Interviewer: How does an antibody grip a surface where charged side chains sit beside exposed hydrophobic ones? That is the problem posed by this [ribosomal protein bS18]-alanine N-acetyltransferase from Erysipelotrichaceae.

Target: MIRQANEQDLKALARLEGRSFQNPWTIENIQQDLKVNPFSTILVDEEDGRIRAYLDLWITFEKAQIARIATDPEFRKQGLAKALIQKGIEMAQEQQAEEFSLDVRVSNQPAIALYESMGFIILHRSKNYYEGKEDGLLMAMGI

Starting Fv: VH: EVQLQQSGAELVKPGASVKLSCTASGFTSTRNYAHWVKQRPEQGLEWIGRINPGKGYIKYDPKFQGKATITADTSSNSAYLQLSSLTSEDTAVYYCSRSRVFYPPEYWGQGTLVTVSA VL: DIQMTQSPSSLSASLGGKVTITCKASQDVFHFLAWYQHKPGKGPRLLIHYIDNLQPGIPSRFSGSGSGRDYSFSISNLEPEDIATYYCLQFFGPYTFGGGTKLEIK

Folding the sequences together gives this model.
């Protein structure tokens, strides 16, 4: 079930970050977007009291961006990321956003393939975007 | 090869309204914006707003809410800027611009001088 | 409202030289930064979008760089045709231009 996150989710989101990334977001990073950033909406996929995936979506003016997306390794390949992104697109369309974008590591071919299958195209390659060492790809779709 | 042709200079009295036009040729992108930009004498550029002609979605800079009205006519590939309740602060050159979605203003018209004088 | 502080407001440089113009945003504008050239009597001309992507037909002596809030634009091997006013633009939020930099060549 996809729902918006709340403060009681912070520890679970931080745990998911730790399971998903070598350089996870801190609880402070997540809380900033949950409580302070007016452009941010955090969506979670929850089942049986467990958060399996989340999407931090920024909707600003005419643009929507994925600020962060993670799926717990235990629940990968079940379409959770795709479902979260589809819900994010619907929310962005309701606010008359026209573009939906994200950044992805050039090495992350499974994610790139997923995004291409959803209609994202590559707009720009940012040199050393990740940790000053790996290029990022700006991918976007018109919505 | 993309060309934007703007309507001619306007001399208008305070309190009146004016409607400027901009017609594109050679520009065929399906997802696109038409923008309007203001430049007062010896000042920089100010973005007024833009319309997606295909969807009819309009966005304005907040300071131009109530002053500017942007419309478009897809059949003629034209965009329009109406300025209301004119004052001396509205004396400026007004540029139209077109862009594909994902891109900032790409192609620009020659500008239209609007002079507000009593 | 995202403010763009552009520096310097004017420059004078020699033919064949190099100039650098900076813009500082009041908040992160990510990829959504562009540079324009504006000559009297003409509409502005887009030179660079997404920080460092040259538009078709723009010479490689123009370049852009930066990230976050801090962006730079450079022209090397200055030519007489480069006499113009240059503007940055952020297009992450309601679009705002920098204050402009008037370039003169001696």
């Amino acid at each position: 079930m996809i729902r918006q996150a709340n403060e009681q989710d912070l520890k679970a989101l931080a745990r998911l970050e730790g399971r998903s990334f070598q350089n996870p977001w801190t609880i402070e990073n997540i809380q900033q977007d949950l409580k302070v950033n007016p452009f941010s909406t955090i969506l979670v996929d929850e089942e049986d009291g467990r958060i399996r995936a989340y999407l931090d979506l920024w909707i600003t003016f005419e643009k929507a961006q994925i600020a962060r997306i993670a799926t717990d390794p235990e629940f990968r390949k079940q379409g959770l990321a795709k479902a979260l992104i589809q819900k994010g697109i619907e929310m962005a369309q309701e606010q008359q956003a026209e573009e939906f974008s994200l950044d992805v590591r050039v090495s992350n071919q499974p994610a790139i393939a997923l995004y291409e299958s959803m209609g994202f195209i590559i707009l720009h390659r940012s040199k050393n975007y990740y940790e000053g060492k790996e290029d990022g790809l700006l991918m976007a779709m018109g919505i | 090869e993309v060309q934007l042709q703007q309507s001619g200079a306007e001399l208008v009295k305070p309190g009146a309204s004016v409607k400027l036009s901009c017609t594109a040729s050679g520009f065929t992108s399906t997802r696109n914006y038409a923008h309007w930009v203001k430049q007062r004498p010896e000042q920089g550029l100010e973005w007024i707003g833009r319309i997606n002609p295909g969807k009819g979605y309009i966005k304005y800079d907040p300071k131009f809410q109530g002053k500017a009205t942007i419309t478009a006519d897809t059949s003629s590939n034209s965009a329009y800027l109406q300025l209301s309740s004119l004052t001396s602060e509205d004396t400026a050159v007004y540029y139209c611009s077109r862009s594909r979605v994902f891109y900032p203003p790409e192609y620009w018209g020659q500008g239209t001088l609007v002079t507000v004088s009593a | 409202d995202i403010q763009m502080t552009q520096s310097p407001s004017s420059l004078s440089a020699s033919l064949g030289g190099k100039v650098t113009i900076t813009c500082k945003a009041s908040q992160d504008v990510f990829h959504f930064l562009a540079w324009y050239q504006h000559k009297p009597g003409k509409g502005p001309r887009l030179l660079i979008h997404y920080i460092d992507n040259l538009q078709p037909g723009i010479p490689s002596r123009f370049s852009g760089s930066g990230s976050g809030r801090d962006y730079s634009f450079s022209i090397s091997n200055l030519e007489p045709e480069d006499i113009a006013t240059y503007y940055c633009l952020q297009f992450f939020g309601p679009y705002t231009f920098g204050g402009g930099t008037k370039l003169e060549i001696k």

Designer: The structures and outcomes here all come from structure prediction, with nothing measured in a lab. Numbering is sequential along each chain. H: and L: mark the antibody's heavy and light chains, and unprefixed residues are the target's.

Interviewer: Take H:Phe102Ala/L:Asp52Glu. H:Phe102, in CDR-H3, lies against Glu99, Leu123, Ala140, Met141 and Gly142, while L:Asp52 grazes His124.

Designer: It is a predicted loss. L:Glu52 leans on His124, but H:Ala102 keeps only a backbone hydrogen bond to Glu99. Uncovering that largely hydrophobic patch is the likely cost.

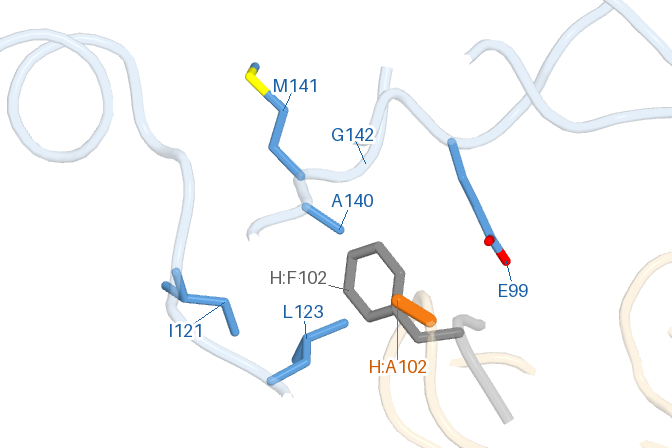
H:Phe102Ala near Glu99, Leu123 and Met141, with the old side chain gray, the new one orange and target residues blue. Dashes in these pictures mark polar contacts in a single prediction; the text follows the consensus of the predictions, so the two can differ.

Interviewer: And H:Arg31Lys/L:Phe92Tyr? H:Arg31 touches Gly142, and L:Phe92, in CDR-L3, touches Thr60.

Designer: Predicted affinity is higher, making this the best design so far. H:Lys31 has no lasting contact, while L:Tyr92 hydrogen-bonds to Thr60 and Gln65. The added hydroxyl plausibly suits those polar neighbors, though the substitutions come together.

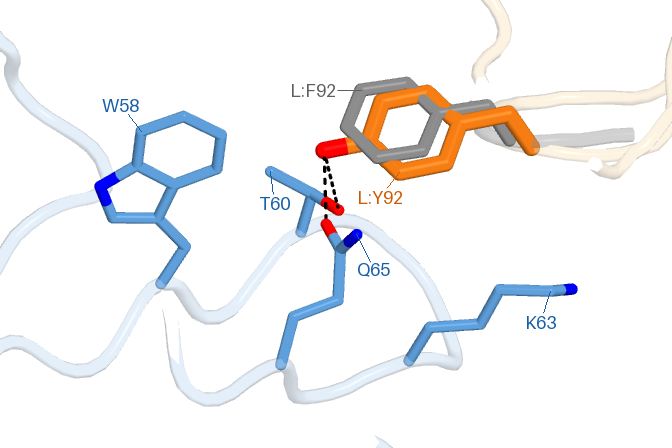
L:Phe92Tyr beside Thr60, Lys63 and Gln65.

Interviewer: What about H:Tyr57Ala/L:Phe91Tyr? H:Tyr57, in CDR-H2, rests on Gln96 and Glu98, and the L:Phe91 backbone bonds to Lys63.

Designer: That mutant is predicted to bind far worse. L:Tyr91 retains the backbone bond, but H:Ala57 hardly reaches Glu98, and L:His31 loses Asp103. Removing the H:Tyr57 ring may be responsible.

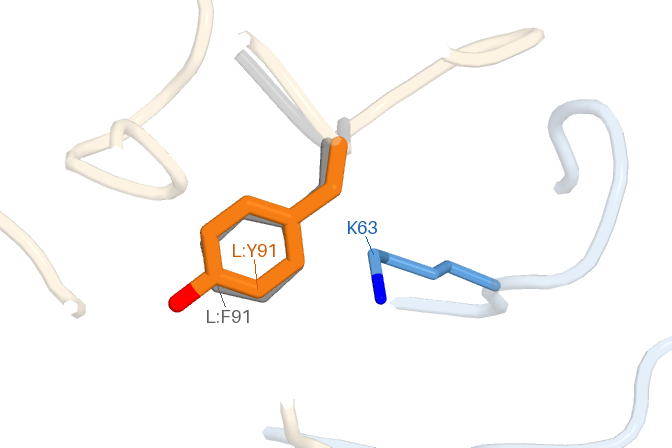
L:Phe91Tyr next to Lys63.

Interviewer: In L:Phe32Tyr/L:Phe91Trp, both original residues meet Lys63, L:Phe32 through packing and L:Phe91 through its backbone.

Designer: The pair is computed to be favorable and becomes the best design so far. Both contacts persist, and L:His31 gains a hydrogen bond to His124 while packing less on Asp103. These small shifts don't clearly explain the gain.

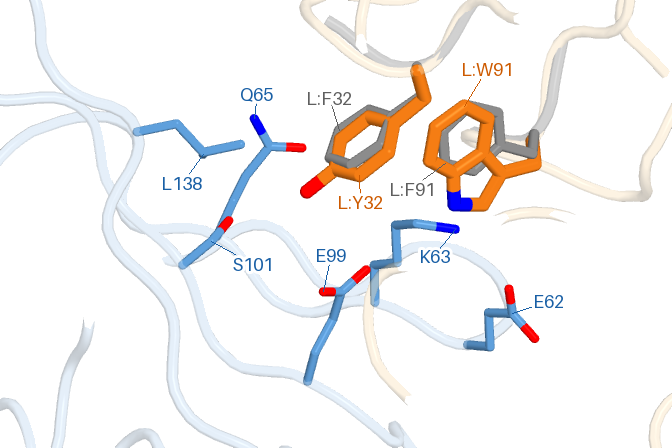
L:Phe32Tyr/L:Phe91Trp with Lys63, Gln65 and Glu99.

Interviewer: How does H:Asn52Asp/H:Lys59Glu/L:Tyr32Arg/L:Tyr92His fare? H:Asn52 bonds to Glu98, H:Lys59 to the Phe61 backbone, and L:Tyr92 to Thr60 and Gln65; L:Tyr32 contacts Lys63.

Designer: Predicted affinity is about unchanged, so it isn't kept. H:Asp52 loses contact, and H:Glu59 sits near the like-charged Glu62. However, L:Arg32 forms a salt bridge with Glu99, and L:His92 engages Thr60, Phe61 and Lys63. These effects may cancel.

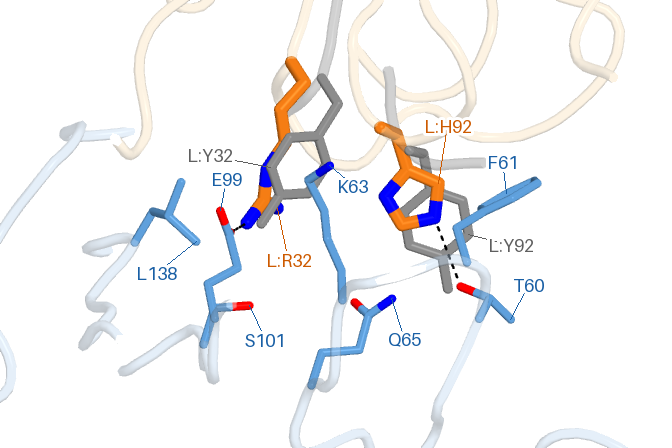
L:Tyr92His/L:Tyr32Arg among Thr60, Phe61, Lys63 and Glu99.

Interviewer: Consider H:Lys59Trp/L:Tyr92His, again replacing the lysine at Phe61 and the tyrosine at Thr60 and Gln65.

Designer: It is computed to be roughly neutral and is set aside. H:Trp59 covers Phe61 and Glu62, and L:His92 bonds to Gln65. New packing perhaps offsets the lost hydrogen bonds.

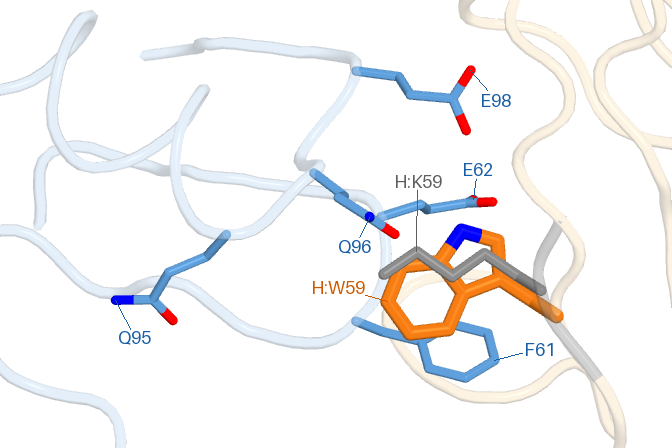
H:Lys59Trp beside Phe61 and Glu62.

Interviewer: What happens with H:Lys59Val/H:Phe102Ser/L:Tyr32Ala/L:Pro94Val? H:Lys59 and L:Pro94 touch Phe61, H:Phe102 covers the Leu123 patch, and L:Tyr32 meets Lys63.

Designer: The combination is expected to hurt. H:Ser102 hydrogen-bonds to Glu99, but the other new residues make no stable contact. A polar bond probably cannot repay so much lost packing.

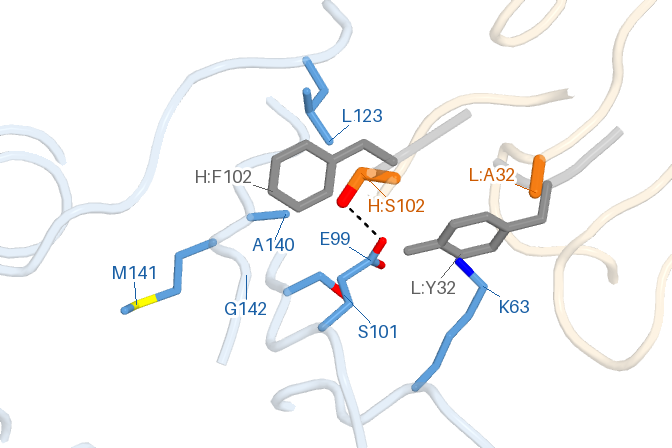
H:Phe102Ser/L:Tyr32Ala with Lys63, Glu99, Leu123 and Met141.

Interviewer: And H:Lys59Ala/L:His31Trp? H:Lys59 bonds to the Phe61 backbone; L:His31, in CDR-L1, bonds to Asp103 and His124 and touches Leu138.

Designer: Predicted affinity is lower. H:Ala59 still touches Phe61, and L:Trp31 keeps the Asp103 bond while spreading over His124, Ser126, Tyr129 and Leu138. Yet L:Tyr50 and L:Asp52 lose their bonds to His124, so the bulky indole may disturb its neighbors.

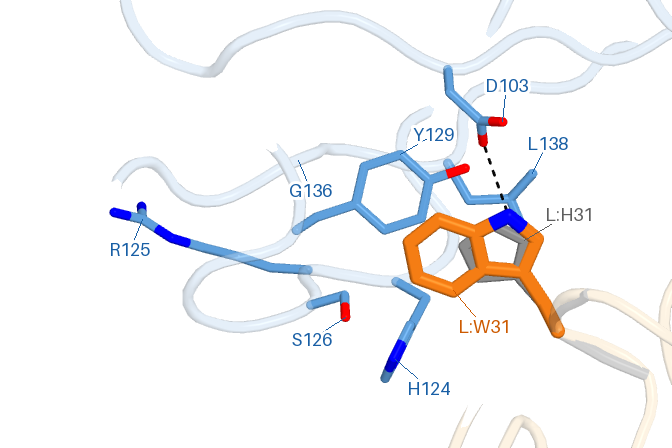
L:His31Trp among Asp103, His124, Tyr129 and Leu138.

Interviewer: L:Tyr32Phe/L:Tyr92Phe removes the hydroxyls from the ring against Lys63 and the ring bonded to Thr60 and Gln65.

Designer: It is predicted to bind worse. L:Phe32 still meets Lys63 and L:Phe92 meets Thr60, but the latter's hydrogen bonds vanish, as does the bond from L:His31 to His124. Either hydroxyl could matter in this setting.

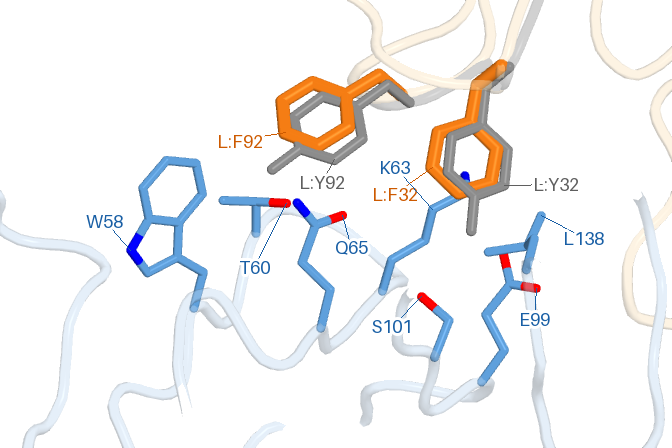
L:Tyr92Phe/L:Tyr32Phe near Thr60, Lys63, Gln65 and Glu99.

Interviewer: Now H:Ala34Ser/H:Phe102Leu/L:His31Tyr/L:Tyr92Phe. H:Ala34 has no regular target contact, and H:Phe102 covers the Leu123 patch. L:His31 bonds to Asp103 and His124, and L:Tyr92 to Thr60 and Gln65.

Designer: This is a predicted gain, and the new best design so far. H:Ser34 stays out of contact. H:Leu102 trades Gly142 for Ile121, and neighboring H:Tyr103 reaches Leu123. L:Tyr31 bonds to Asp103 and lies against His124 and Leu138. L:Phe92 nestles against Thr60, Phe61 and Lys63, so its hydroxyl is dispensable here. Better hydrophobic fit is plausible, but no single substitution can claim the credit.

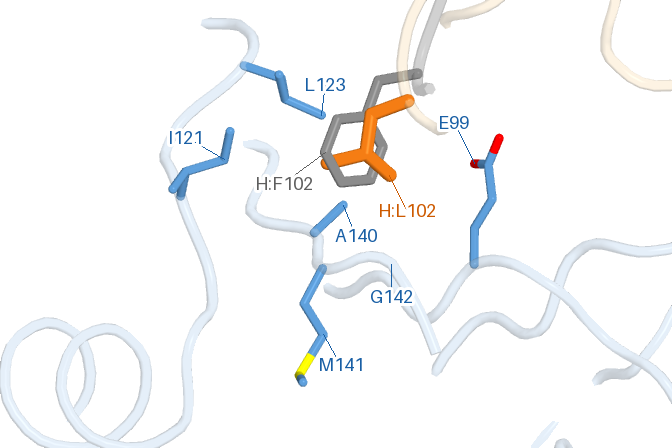
H:Phe102Leu against Ile121, Leu123, Ala140 and Met141.

Interviewer: What of H:Leu102Ala/L:Asn53Leu? H:Leu102 spans Glu99, Ile121, Leu123, Ala140 and Met141, and L:Asn53, in CDR-L2, bonds to the Leu123 backbone.

Designer: The predicted loss is large. H:Ala102 only brushes Glu99 and Leu123, while L:Leu53 touches His124 but has no polar group to make the old bond. Both probably loosen the hold around Leu123.

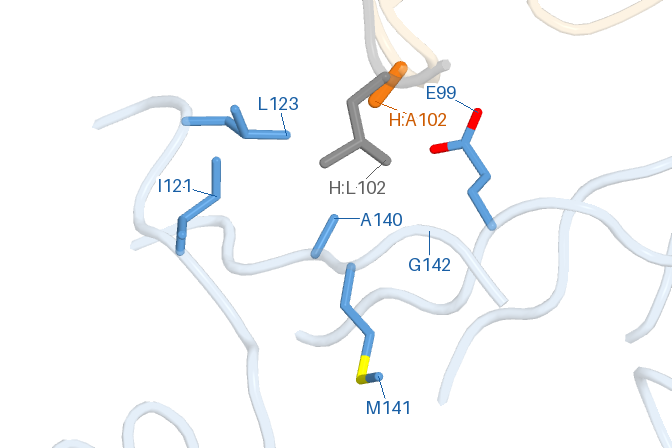
H:Leu102Ala by Glu99, Ile121 and Leu123.

Interviewer: Take H:Arg50Gly/L:Tyr31Thr. H:Arg50, in CDR-H2, forms salt bridges with Glu62 and Glu98, and L:Tyr31 bonds to Asp103.

Designer: It is computed to be unfavorable. H:Gly50 contacts nothing, and L:Thr31 keeps His124 and Leu138 but misses Asp103. Depriving those acidic residues of partners is the likely reason.

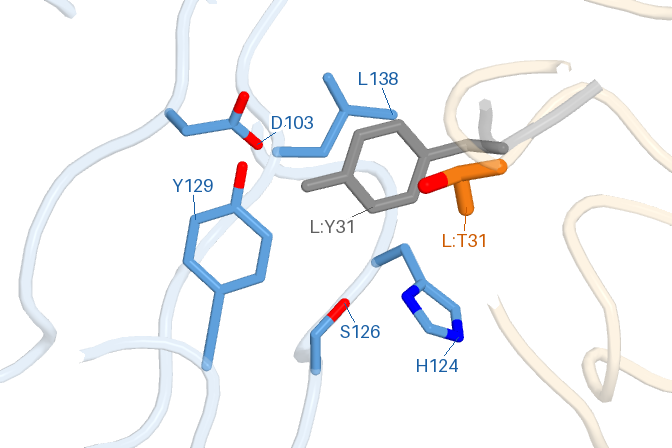
L:Tyr31Thr near Asp103, His124 and Leu138.

Interviewer: And H:Arg50Lys/H:Asn52Asp/H:Leu102Phe/L:Tyr50Pro? H:Arg50 pairs with Glu62 and Glu98, H:Asn52 bonds to Glu98, H:Leu102 fills its patch, and L:Tyr50 lies across Leu123, His124 and Leu138.

Designer: Predicted affinity is much lower. H:Lys50 pairs only with Glu98, H:Asp52 disengages, and L:Pro50 retains only His124. H:Phe102 still covers the patch, so the damage more likely comes from the others.

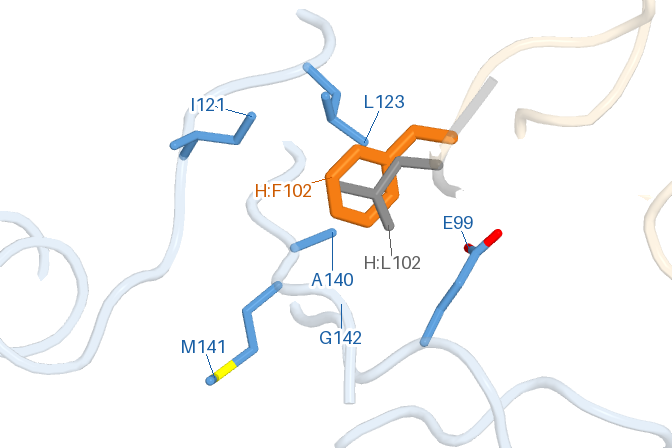
H:Leu102Phe over Ile121, Leu123, Met141 and Gly142.

Interviewer: How about H:Leu102Gly/L:Phe30Val/L:Tyr50His/L:Asp52Leu? H:Leu102 and L:Tyr50 both contact Leu123, L:Phe30 skims Trp58 and Gln65, and L:Asp52 bonds to His124.

Designer: That is expected to hurt badly. L:Val30 touches Trp58, and L:His50 holds His124 and Leu138, but L:Leu52 loses contact and H:Gly102 offers just a backbone bond to Glu99. The vacated hydrophobic patch is again a likely cause.

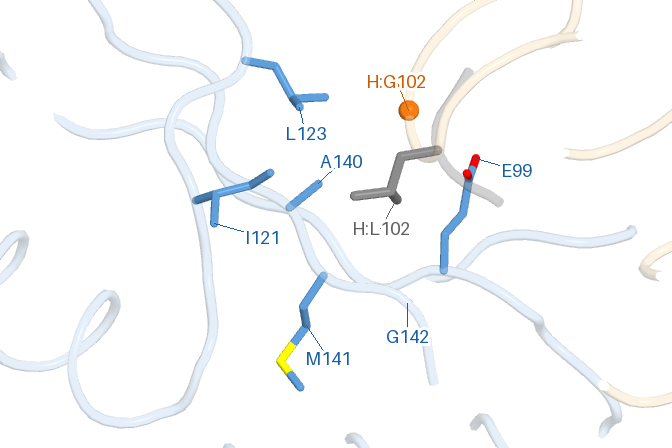
H:Leu102Gly near Glu99, Leu123 and Met141.

Interviewer: Which design comes out best overall?

Designer: The one carrying H:Arg31Lys/H:Ala34Ser/H:Phe102Leu/L:His31Tyr/L:Phe32Tyr/L:Phe91Trp, with L:Phe92 restored. It is predicted to bind far better than the start, with a confidently modelled interface.

Final Fv: VH: EVQLQQSGAELVKPGASVKLSCTASGFTSTKNYSHWVKQRPEQGLEWIGRINPGKGYIKYDPKFQGKATITADTSSNSAYLQLSSLTSEDTAVYYCSRSRVLYPPEYWGQGTLVTVSA VL: DIQMTQSPSSLSASLGGKVTITCKASQDVFYYLAWYQHKPGKGPRLLIHYIDNLQPGIPSRFSGSGSGRDYSFSISNLEPEDIATYYCLQWFGPYTFGGGTKLEIK

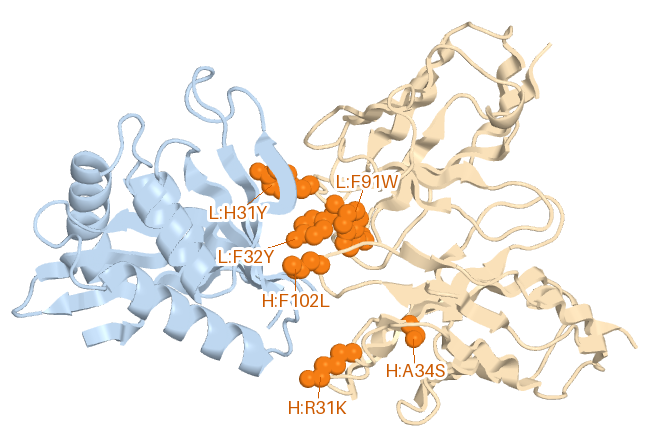
The final complex, with the target pale blue, the binder pale orange and side chains differing from the start as orange spheres.

Interviewer: So what does this target want?

Designer: The predictions favor a substantial hydrophobic side chain, such as H:Leu102, over Ile121, Leu123, Ala140 and Met141. Around Glu62 and Glu98 they favor positive charge and hydrogen-bond donors, notably H:Arg50, with the H:Tyr57 ring alongside; H:Lys59 is more replaceable.

On the light chain, they favor L:Tyr31 reaching Asp103, L:Tyr50 across Leu123, His124 and Leu138, and polar L:Asp52 and L:Asn53 bonding beside it. Aromatic L:Tyr32, L:Trp91 and L:Phe92 gather around Lys63.

Avoid small residues at H:102, as every mutant with one is a predicted loss. Be wary too of trimming the contacting tyrosines or leaving the target's acids unpaired. Since substitutions always come in groups here, these preferences remain inferences.